# Designing a minibinder against ribosome hibernation promoting factor

The target is ribosome hibernation promoting factor from Francisellaceae.

Target sequence: MNIQITGRHVEVTDSIKNYVNEKVGKVEHYFDNITSTKVILDVEKDHQVAEAIVTVPGSEFVAKAEDKDLYAAIDMLEDKLARQLKKHKDKMRCNHGE

Starting binder sequence: GLSLKEQKQAVRRAQRAMFRATDATMALLKKMLKENPGRRRELERAMRMTKRAHEPMMQFLSGLEDMVVEAEDALD

The predicted pose of the binder on its target:
Amino acid sequence: MNIQITGRHVEVTDSIKNYVNEKVGKVEHYFDNITSTKVILDVEKDHQVAEAIVTVPGSEFVAKAEDKDLYAAIDMLEDKLARQLKKHKDKMRCNHGE
Amino acid sequence: GLSLKEQKQAVRRAQRAMFRATDATMALLKKMLKENPGRRRELERAMRMTKRAHEPMMQFLSGLEDMVVEAEDALD
């Protein structure tokens, strides 16, 4: 999976890129047909902000998290995406075999 | 013992600390290279070693996180 990472008002170091790839990349555990993943890193009112837009066929999932620590915001972003994608995957299984 | 949520957060704290340490080390080495071009070979080797030291710890911590997440999913 190729994640597009954009920094606004925050320097995106190689370490931050690697961390985003490690954490957000794990969403493949919940959905096989991800067509696009975009992550936007920013600063709002003294908080680090991480936002993700994950596109699958027929749907788009948007999550946003913030924390004083950008890496912690990325951790929370993964949790939010995992919950949305897991719920969507469970809905698809219900439709196919229920 | 630690709950699965506490274990997950402990692993994540270790991950964040490690990535920050790698980032700080690389930033220092890059600055030293810019200020000391005559030490290029030495400083580039140090940068490679920093990346090499990071990889196995990253893989280990990622595996620990996966183990905790799998345990959480099994309790669903």
């Amino acid at each position: 999976m190729n994640i597009q990472i954009t920094g606004r008002h925050v320097e995106v170091t190689d370490s931050i890129k690697n961390y985003v790839n490690e954490k957000v990349g794990k969403v493949e555990h919940y959905f096989d047909n991800i067509t696009s993943t975009k992550v936007i890193l920013d600063v709002e009112k003294d908080h680090q902000v991480a936002e993700a837009i994950v596109t699958v066929p027929g749907s788009e999932f948007v999550a946003k998290a913030e924390d004083k620590d950008l890496y912690a915001a990325i951790d929370m972003l993964e949790d939010k995406l995992a919950r949305q994608l897991k719920k969507h995957k469970d809905k698809m299984r219900c439709n196919h075999g229920e | 013992g630690l709950s699965l949520k506490e274990q997950k957060q402990a692993v994540r704290r270790a991950q964040r600390a490690m990535f920050r340490a790698t980032d700080a080390t690389m930033a220092l080495l890059k600055k030293m290279l810019k200020e000391n071009p005559g030490r290029r070979r030495e400083l580039e080797r140090a940068m490679r070693m920093t990346k090499r030291a990071h990889e196995p710890m990253m893989q280990f911590l990622s595996g620990l996180e996966d183990m905790v997440v799998e345990a959480e999913d099994a309790l669903d």

All structures and outcomes here come from computed models of the binding interface, not from measurements.

## The binder's first helix and its neighbors

In the binder, Arg16 forms salt bridges with target Asp69 and Asp75 and rests against Tyr71 and Ala72. Binder Glu65 pairs with target Lys23 and Lys26 but lies near Glu22 and Glu78. What happens to binding with R16H+E65D?

Prediction: Binding probably improves, and this mutant becomes the parent sequence. His16 keeps the packing and hydrogen-bonds to target Tyr19 and Asp75. Asp65 retains target Lys23 while leaving Lys26 and Glu22. Better hydrogen bonding or less repulsion could be responsible.

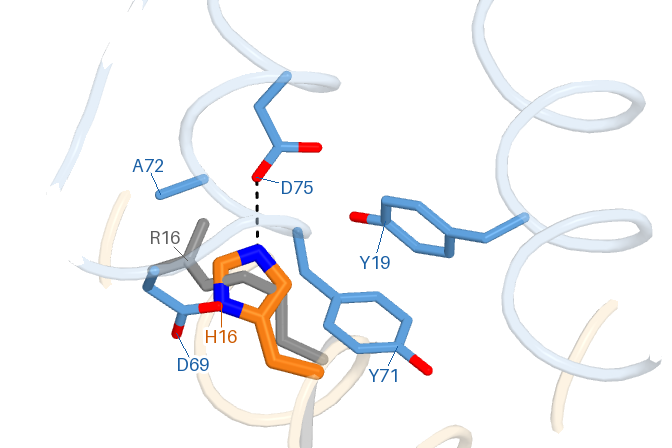
R16H beside target Tyr19, Asp69, Tyr71 and Asp75, with the old side chain gray, the new one orange and target residues blue. Throughout, dashed lines are the polar contacts of just the one model drawn; the text follows the consensus of the predictions, so the two can differ.

Binder Arg12 lies against target Asp75 and bridges to Glu78 and Asp79, while binder Asp65 pairs with target Lys23. Should R12A+D65L be adopted or avoided?

Prediction: Avoided, since modelled binding drops sharply. The binder can no longer be placed reliably, plausibly because both helices lose salt bridges at once.

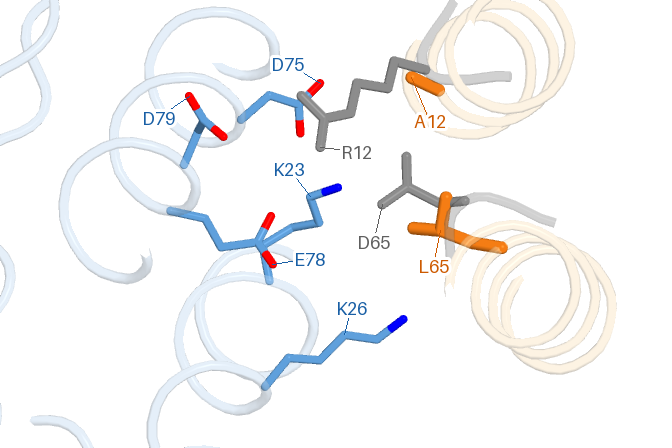
R12A+D65L with target Lys23, Lys26, Asp75, Glu78 and Asp79.

Binder Ala10 makes no lasting target contact, whereas Phe19 touches target Ser15, Asn18, Tyr19 and Tyr71. Does A10L+F19N help or harm binding?

Prediction: It likely harms it. Asn19 reaches only target Ser15 and Tyr71, and several contacts shift elsewhere. Reduced packing may be the cost, but Leu10 could also be responsible.

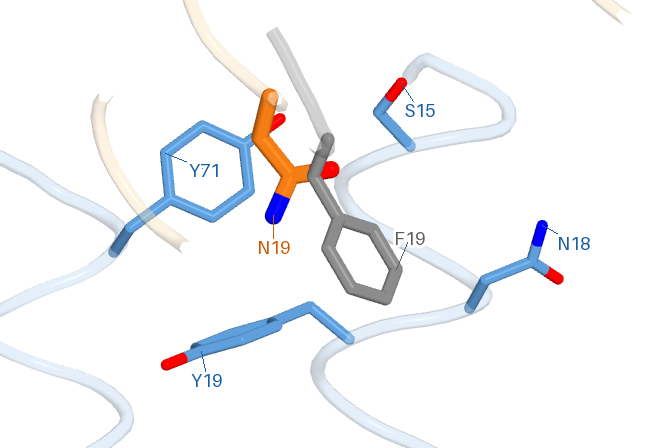
F19N with target Ser15, Asn18, Tyr19 and Tyr71.

Besides its packing, binder Phe19 has a backbone hydrogen bond with target Ser15. Does F19K alone raise, lower or preserve binding?

Prediction: It lowers predicted binding greatly, leaving no dependable model of the complex. A long, positively charged side chain probably suits the two target tyrosines poorly.

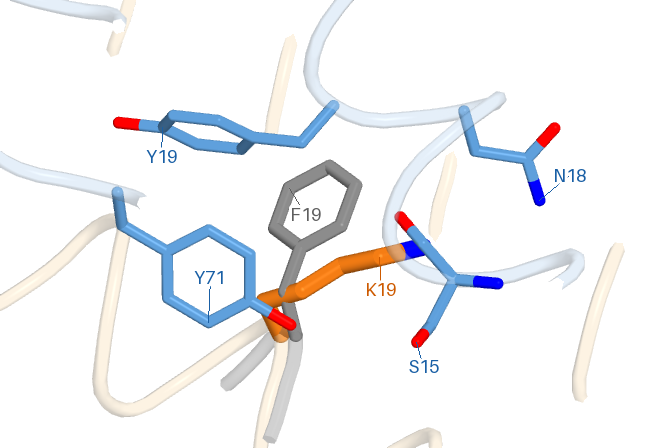
F19K with target Ser15, Asn18, Tyr19 and Tyr71.

Binder Lys8 pairs with target Asp79, and binder Phe19 covers the target tyrosines. Is K8R+F19W expected to enhance or reduce affinity?

Prediction: It is expected to reduce it substantially. Arg8 keeps the salt bridge and Trp19 most of the packing, though binder Gln15 stops leaning on target Tyr19. These modest changes do not explain so large a loss.

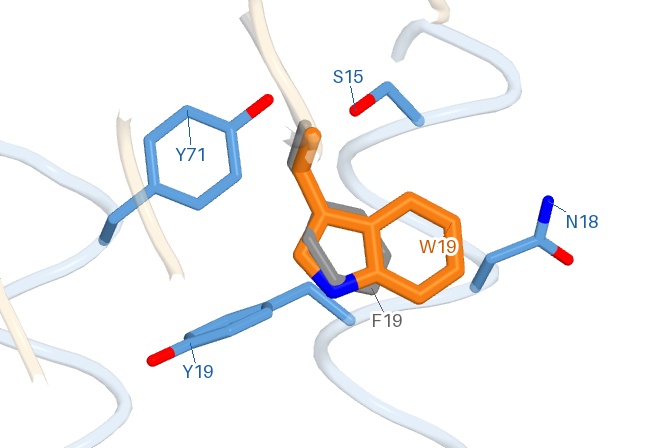
F19W with target Ser15, Asn18, Tyr19 and Tyr71.

F19L+D66L replaces the same binder ring along with second-helix Asp66, the salt-bridge partner of target Lys26. Is it a gain or a loss?

Prediction: Seemingly a large loss. Leu19 touches target Ser15, Tyr19 and Tyr71 without the backbone hydrogen bond, and Leu66 meets target His29. Giving up polar interactions may hurt at either site.

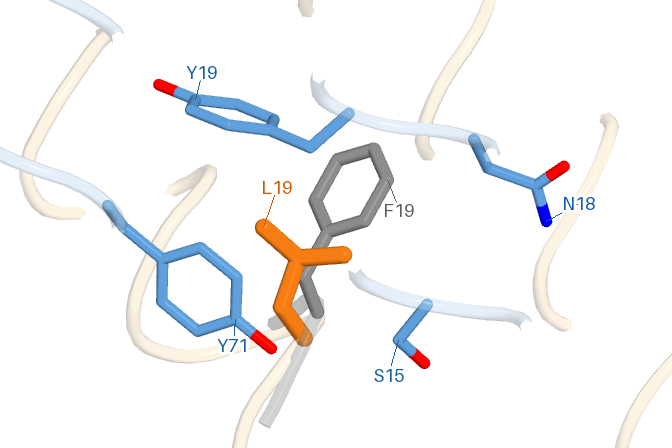
F19L with target Ser15, Asn18, Tyr19 and Tyr71.

Binder His16 hydrogen-bonds to target Tyr19 and Asp75 and, like binder Phe19, touches both target tyrosines. What happens to binding with H16M+F19T?

Prediction: Binding probably deteriorates severely, and no trustworthy bound arrangement emerges. Methionine cannot reproduce histidine's hydrogen bonds, and threonine is small and a poor helix former, so either may contribute.

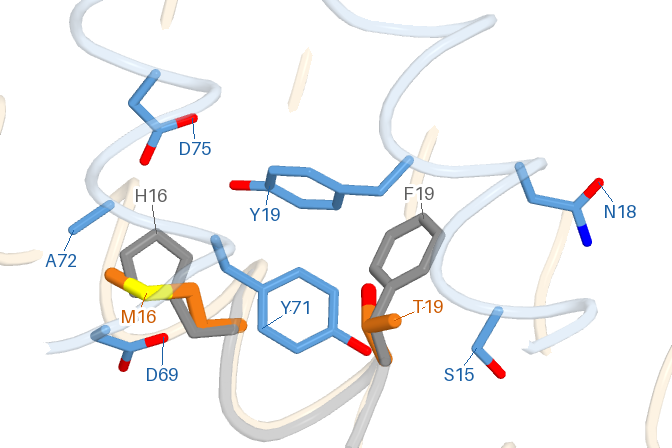
H16M+F19T with target Ser15, Tyr19, Tyr71 and Asp75.

Binder Arg12 reaches target Glu78 and Asp79, but also sits near the like charge of target Lys23. Should R12N be adopted or avoided?

Prediction: Avoided, as computed binding drops. Asn12 still touches target Asp75 but makes neither salt bridge. Attraction to this acidic patch apparently outweighs repulsion from the lysine.

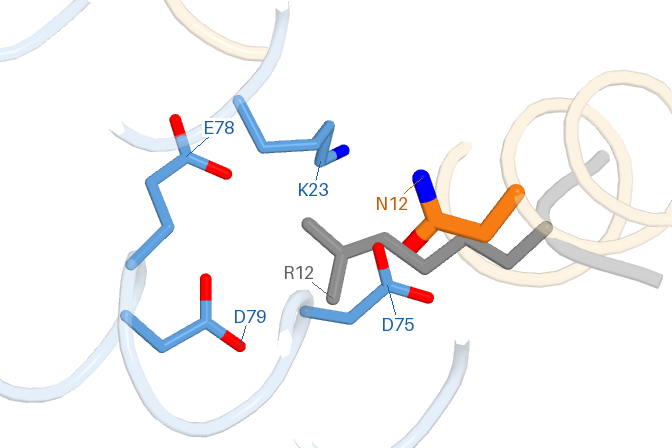
R12N with target Lys23, Asp75, Glu78 and Asp79.

Binder Gln15 leans on target Tyr19 and hydrogen-bonds to target Lys23. Binder Asp23 hydrogen-bonds to target Thr13 and touches Ser15. Does Q15Y+D23Q help or harm binding?

Prediction: It harms modelled binding badly, and the binder's position becomes uncertain. Both replacements are larger and may disrupt closely fitted polar contacts, though their effects cannot be separated here.

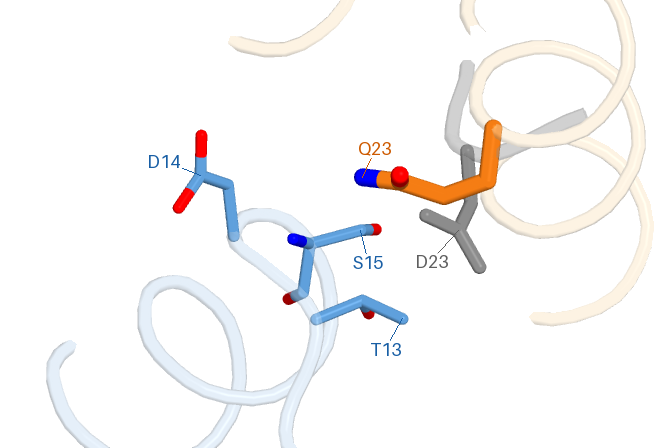
D23Q laid onto the parent's pose, with target Thr13, Asp14 and Ser15.

## Around the target's Ser15 to Glu22 stretch

Met58, on the binder's second helix, only grazes target Glu22. Does M58R raise, lower or preserve binding?

Prediction: It raises predicted binding and joins the parent sequence. Arg58 lies against target Glu22 and forms a salt bridge with it, so a complementary charge seems to make a marginal contact useful.

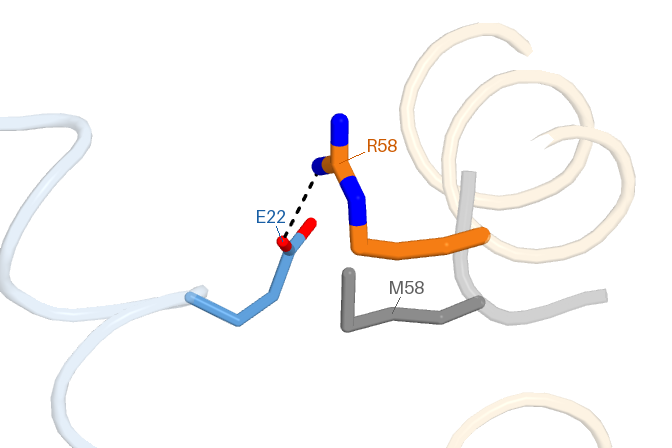
M58R with target Glu22.

In this parent, binder Phe19 contacts target Asn18, Tyr19 and Glu22, while binder Arg20 bridges to target Asp69 and rests on Tyr71. Is F19N+R20K expected to enhance or reduce affinity?

Prediction: It is expected to enhance it, and both mutations are carried forward. Asn19 touches target Ser15 and Tyr71, and Lys20 keeps arginine's contacts while adding packing against target Asp69. Binder Gln15 gains hydrogen bonds to target Tyr19 and Glu22, and binder Asp23 gains one to target Thr13, suggesting a better-seated helix. Since F19N fares worse alongside A10L in the earlier parent, its value may depend on the surrounding sequence.

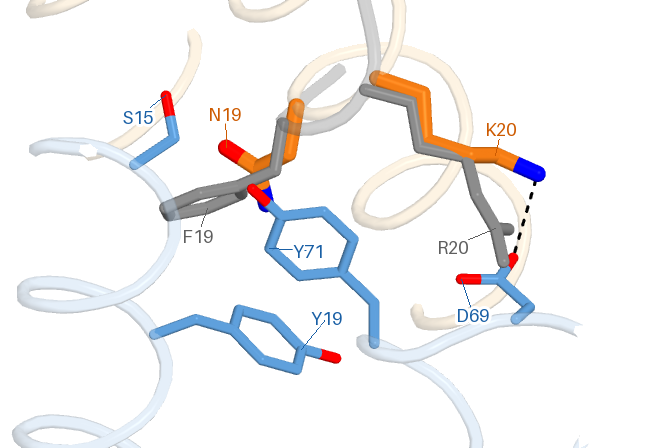
F19N+R20K with target Ser15, Tyr19, Asp69 and Tyr71, the old binder laid onto the new pose.

Pro56 sits in the binder's second helix without a persistent target contact. Is P56G a gain or a loss?

Prediction: Seemingly a loss. Gly56 makes no steady contact either, and binder His54 newly touches target Ser15. The contacts do not explain the result, though glycine's flexibility might loosen the helix.

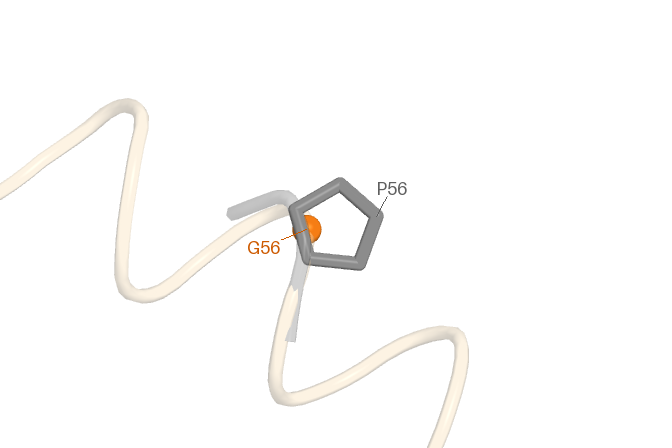
P56G, with no target residue near enough to draw.

## The target's tyrosines and Thr13 loop

Binder His16 hydrogen-bonds to target Tyr19 and Asp75, and binder Asp23 now does so to target Thr13, Ser15 and Tyr71. What happens to binding with H16K+D23T?

Prediction: Binding probably deteriorates greatly, with no reliable placement on the target. Disturbing two hydrogen-bonding sites together is a plausible cause, but each mutation's share is unknown.

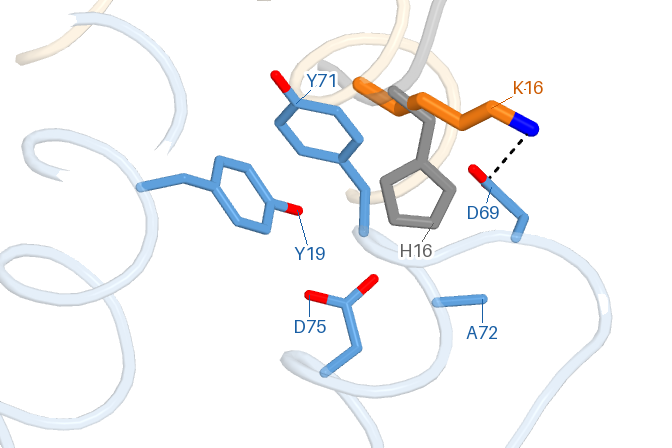
H16K with target Tyr19, Asp69, Tyr71, Ala72 and Asp75.

Binder Asn19 nestles against target Ser15 and Tyr71. Should N19M be adopted or avoided?

Prediction: Avoided, because expected binding falls steeply. Met19 adds contact with target Tyr19, while binder Lys20 loses its packing against target Asp69. The longer side chain may unsettle its neighbors, although the contacts hardly account for the size of the fall.

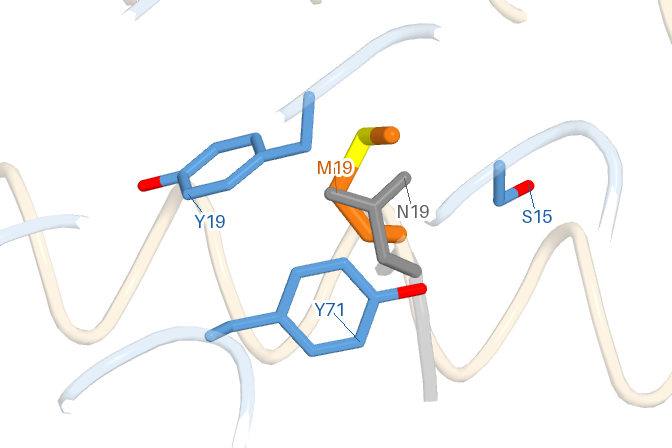
N19M with target Ser15, Tyr19 and Tyr71.

Binder Asn19 and Asp23 both meet target Ser15 and Tyr71, and the aspartate also holds target Thr13. Does N19L+D23Q help or harm binding?

Prediction: It harms computed binding severely. Leu19 lies on the target tyrosines, but Gln23 only brushes the aspartate's former partners. The salt bridge from binder Lys51 to target Asp14 also disappears. Hydrophobic contact apparently fails to compensate for the weakened polar network.

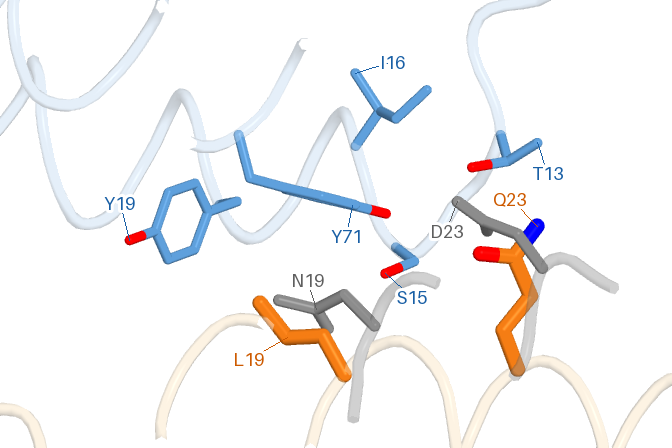
N19L+D23Q with target Thr13, Ser15, Ile16, Tyr19 and Tyr71.

Binder Asp23 hydrogen-bonds to target Thr13, Ser15 and Tyr71, all hydroxyl-bearing residues. Does D23Q by itself raise, lower or preserve binding?

Prediction: It lowers modelled binding. Gln23 keeps the bonds to target Thr13 and Tyr71 but not Ser15, and binder Gln15 loses its bond to target Glu22. A short carboxylate probably fits better than a longer, neutral amide. The drop is smaller than with N19L+D23Q, implying that Leu19 adds its own cost.

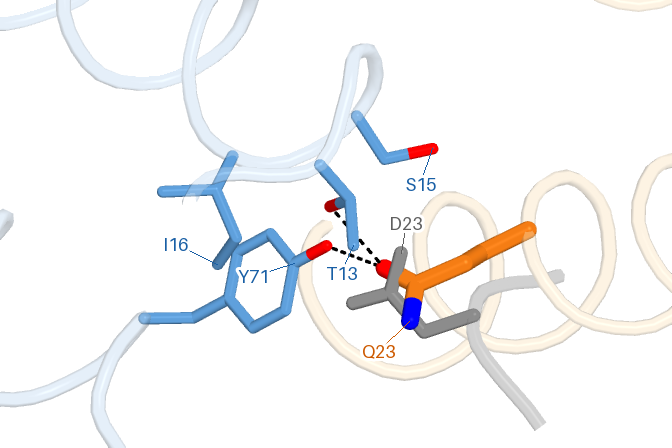
D23Q with target Thr13, Ser15, Ile16 and Tyr71.

## The binder's second helix and position 16

Met67, on the binder's second helix, has no regular contact with the target. Is M67A expected to enhance or reduce affinity?

Prediction: It is expected to do neither, and the parent sequence keeps methionine. Ala67 also lacks a steady contact, which probably explains the tolerance.

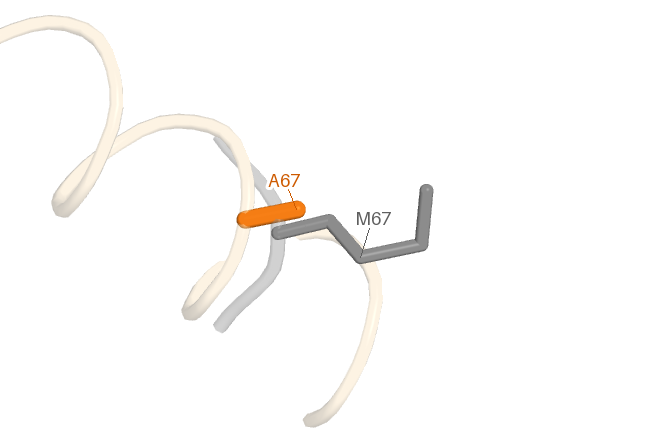
M67A, with no target residue close enough to show.

Binder His16 hydrogen-bonds to target Tyr19 and Asp75, while binder Asp65 now pairs with target Lys23 and Lys26, near Glu22. Is H16R+D65E, which restores the starting residues, a gain or a loss?

Prediction: Seemingly a loss. Arg16 regains salt bridges to target Asp69 and Asp75 but gives up the Tyr19 hydrogen bond. Glu65 keeps both target lysines yet approaches the like-charged Glu78. Either change could matter, and extra salt bridges evidently do not guarantee a better design.

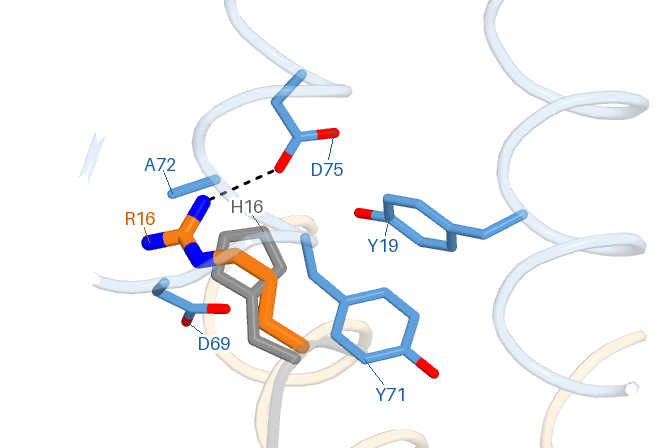
H16R with target Tyr19, Asp69, Tyr71, Ala72 and Asp75.

## The whole interface

The best design carries R16H+F19N+R20K+M58R+E65D. It is predicted to bind far better than the starting binder, and its interface is modelled with confidence.

Final binder sequence: GLSLKEQKQAVRRAQHAMNKATDATMALLKKMLKENPGRRRELERAMRMTKRAHEPMRQFLSGLDDMVVEAEDALD

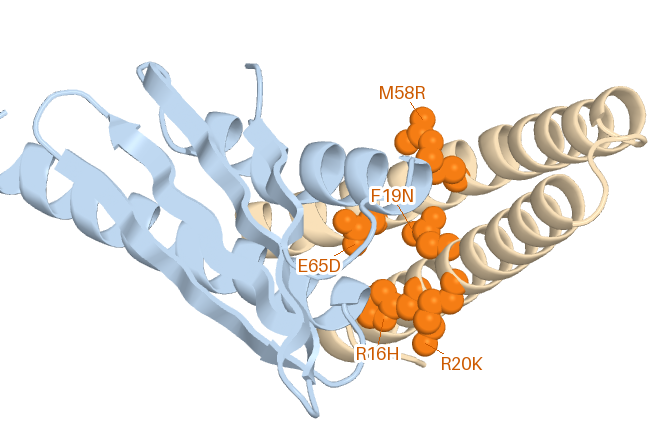
The final complex, with the target pale blue, the binder pale orange and side chains that differ from the start as orange spheres.

The predictions favor a largely polar binding face with well-matched side-chain lengths. On the binder's first helix, that means positive Lys8 and Arg12 facing the target's Glu78 and Asp79 patch, hydrogen-bonding Gln15 and His16 beside target Tyr19, and a short, acidic Asp23 among target Thr13, Ser15 and Tyr71. Compact Asn19 and positive Lys20 are favored as a pair, next to target Tyr71 and Asp69.

On the second helix, they favor aspartates at 65 and 66 opposite the target's Lys23 and Lys26 patch. They also favor arginine at 58, which first pairs with target Glu22 but rests against Asn18 in the final model.

The predictions argue against shortening and neutralizing binder Arg12, lengthening Asp23 to glutamine, placing glycine at 56, or putting lysine, methionine or leucine at 19. Replacing His16 also looks risky, although that evidence comes only from double mutants.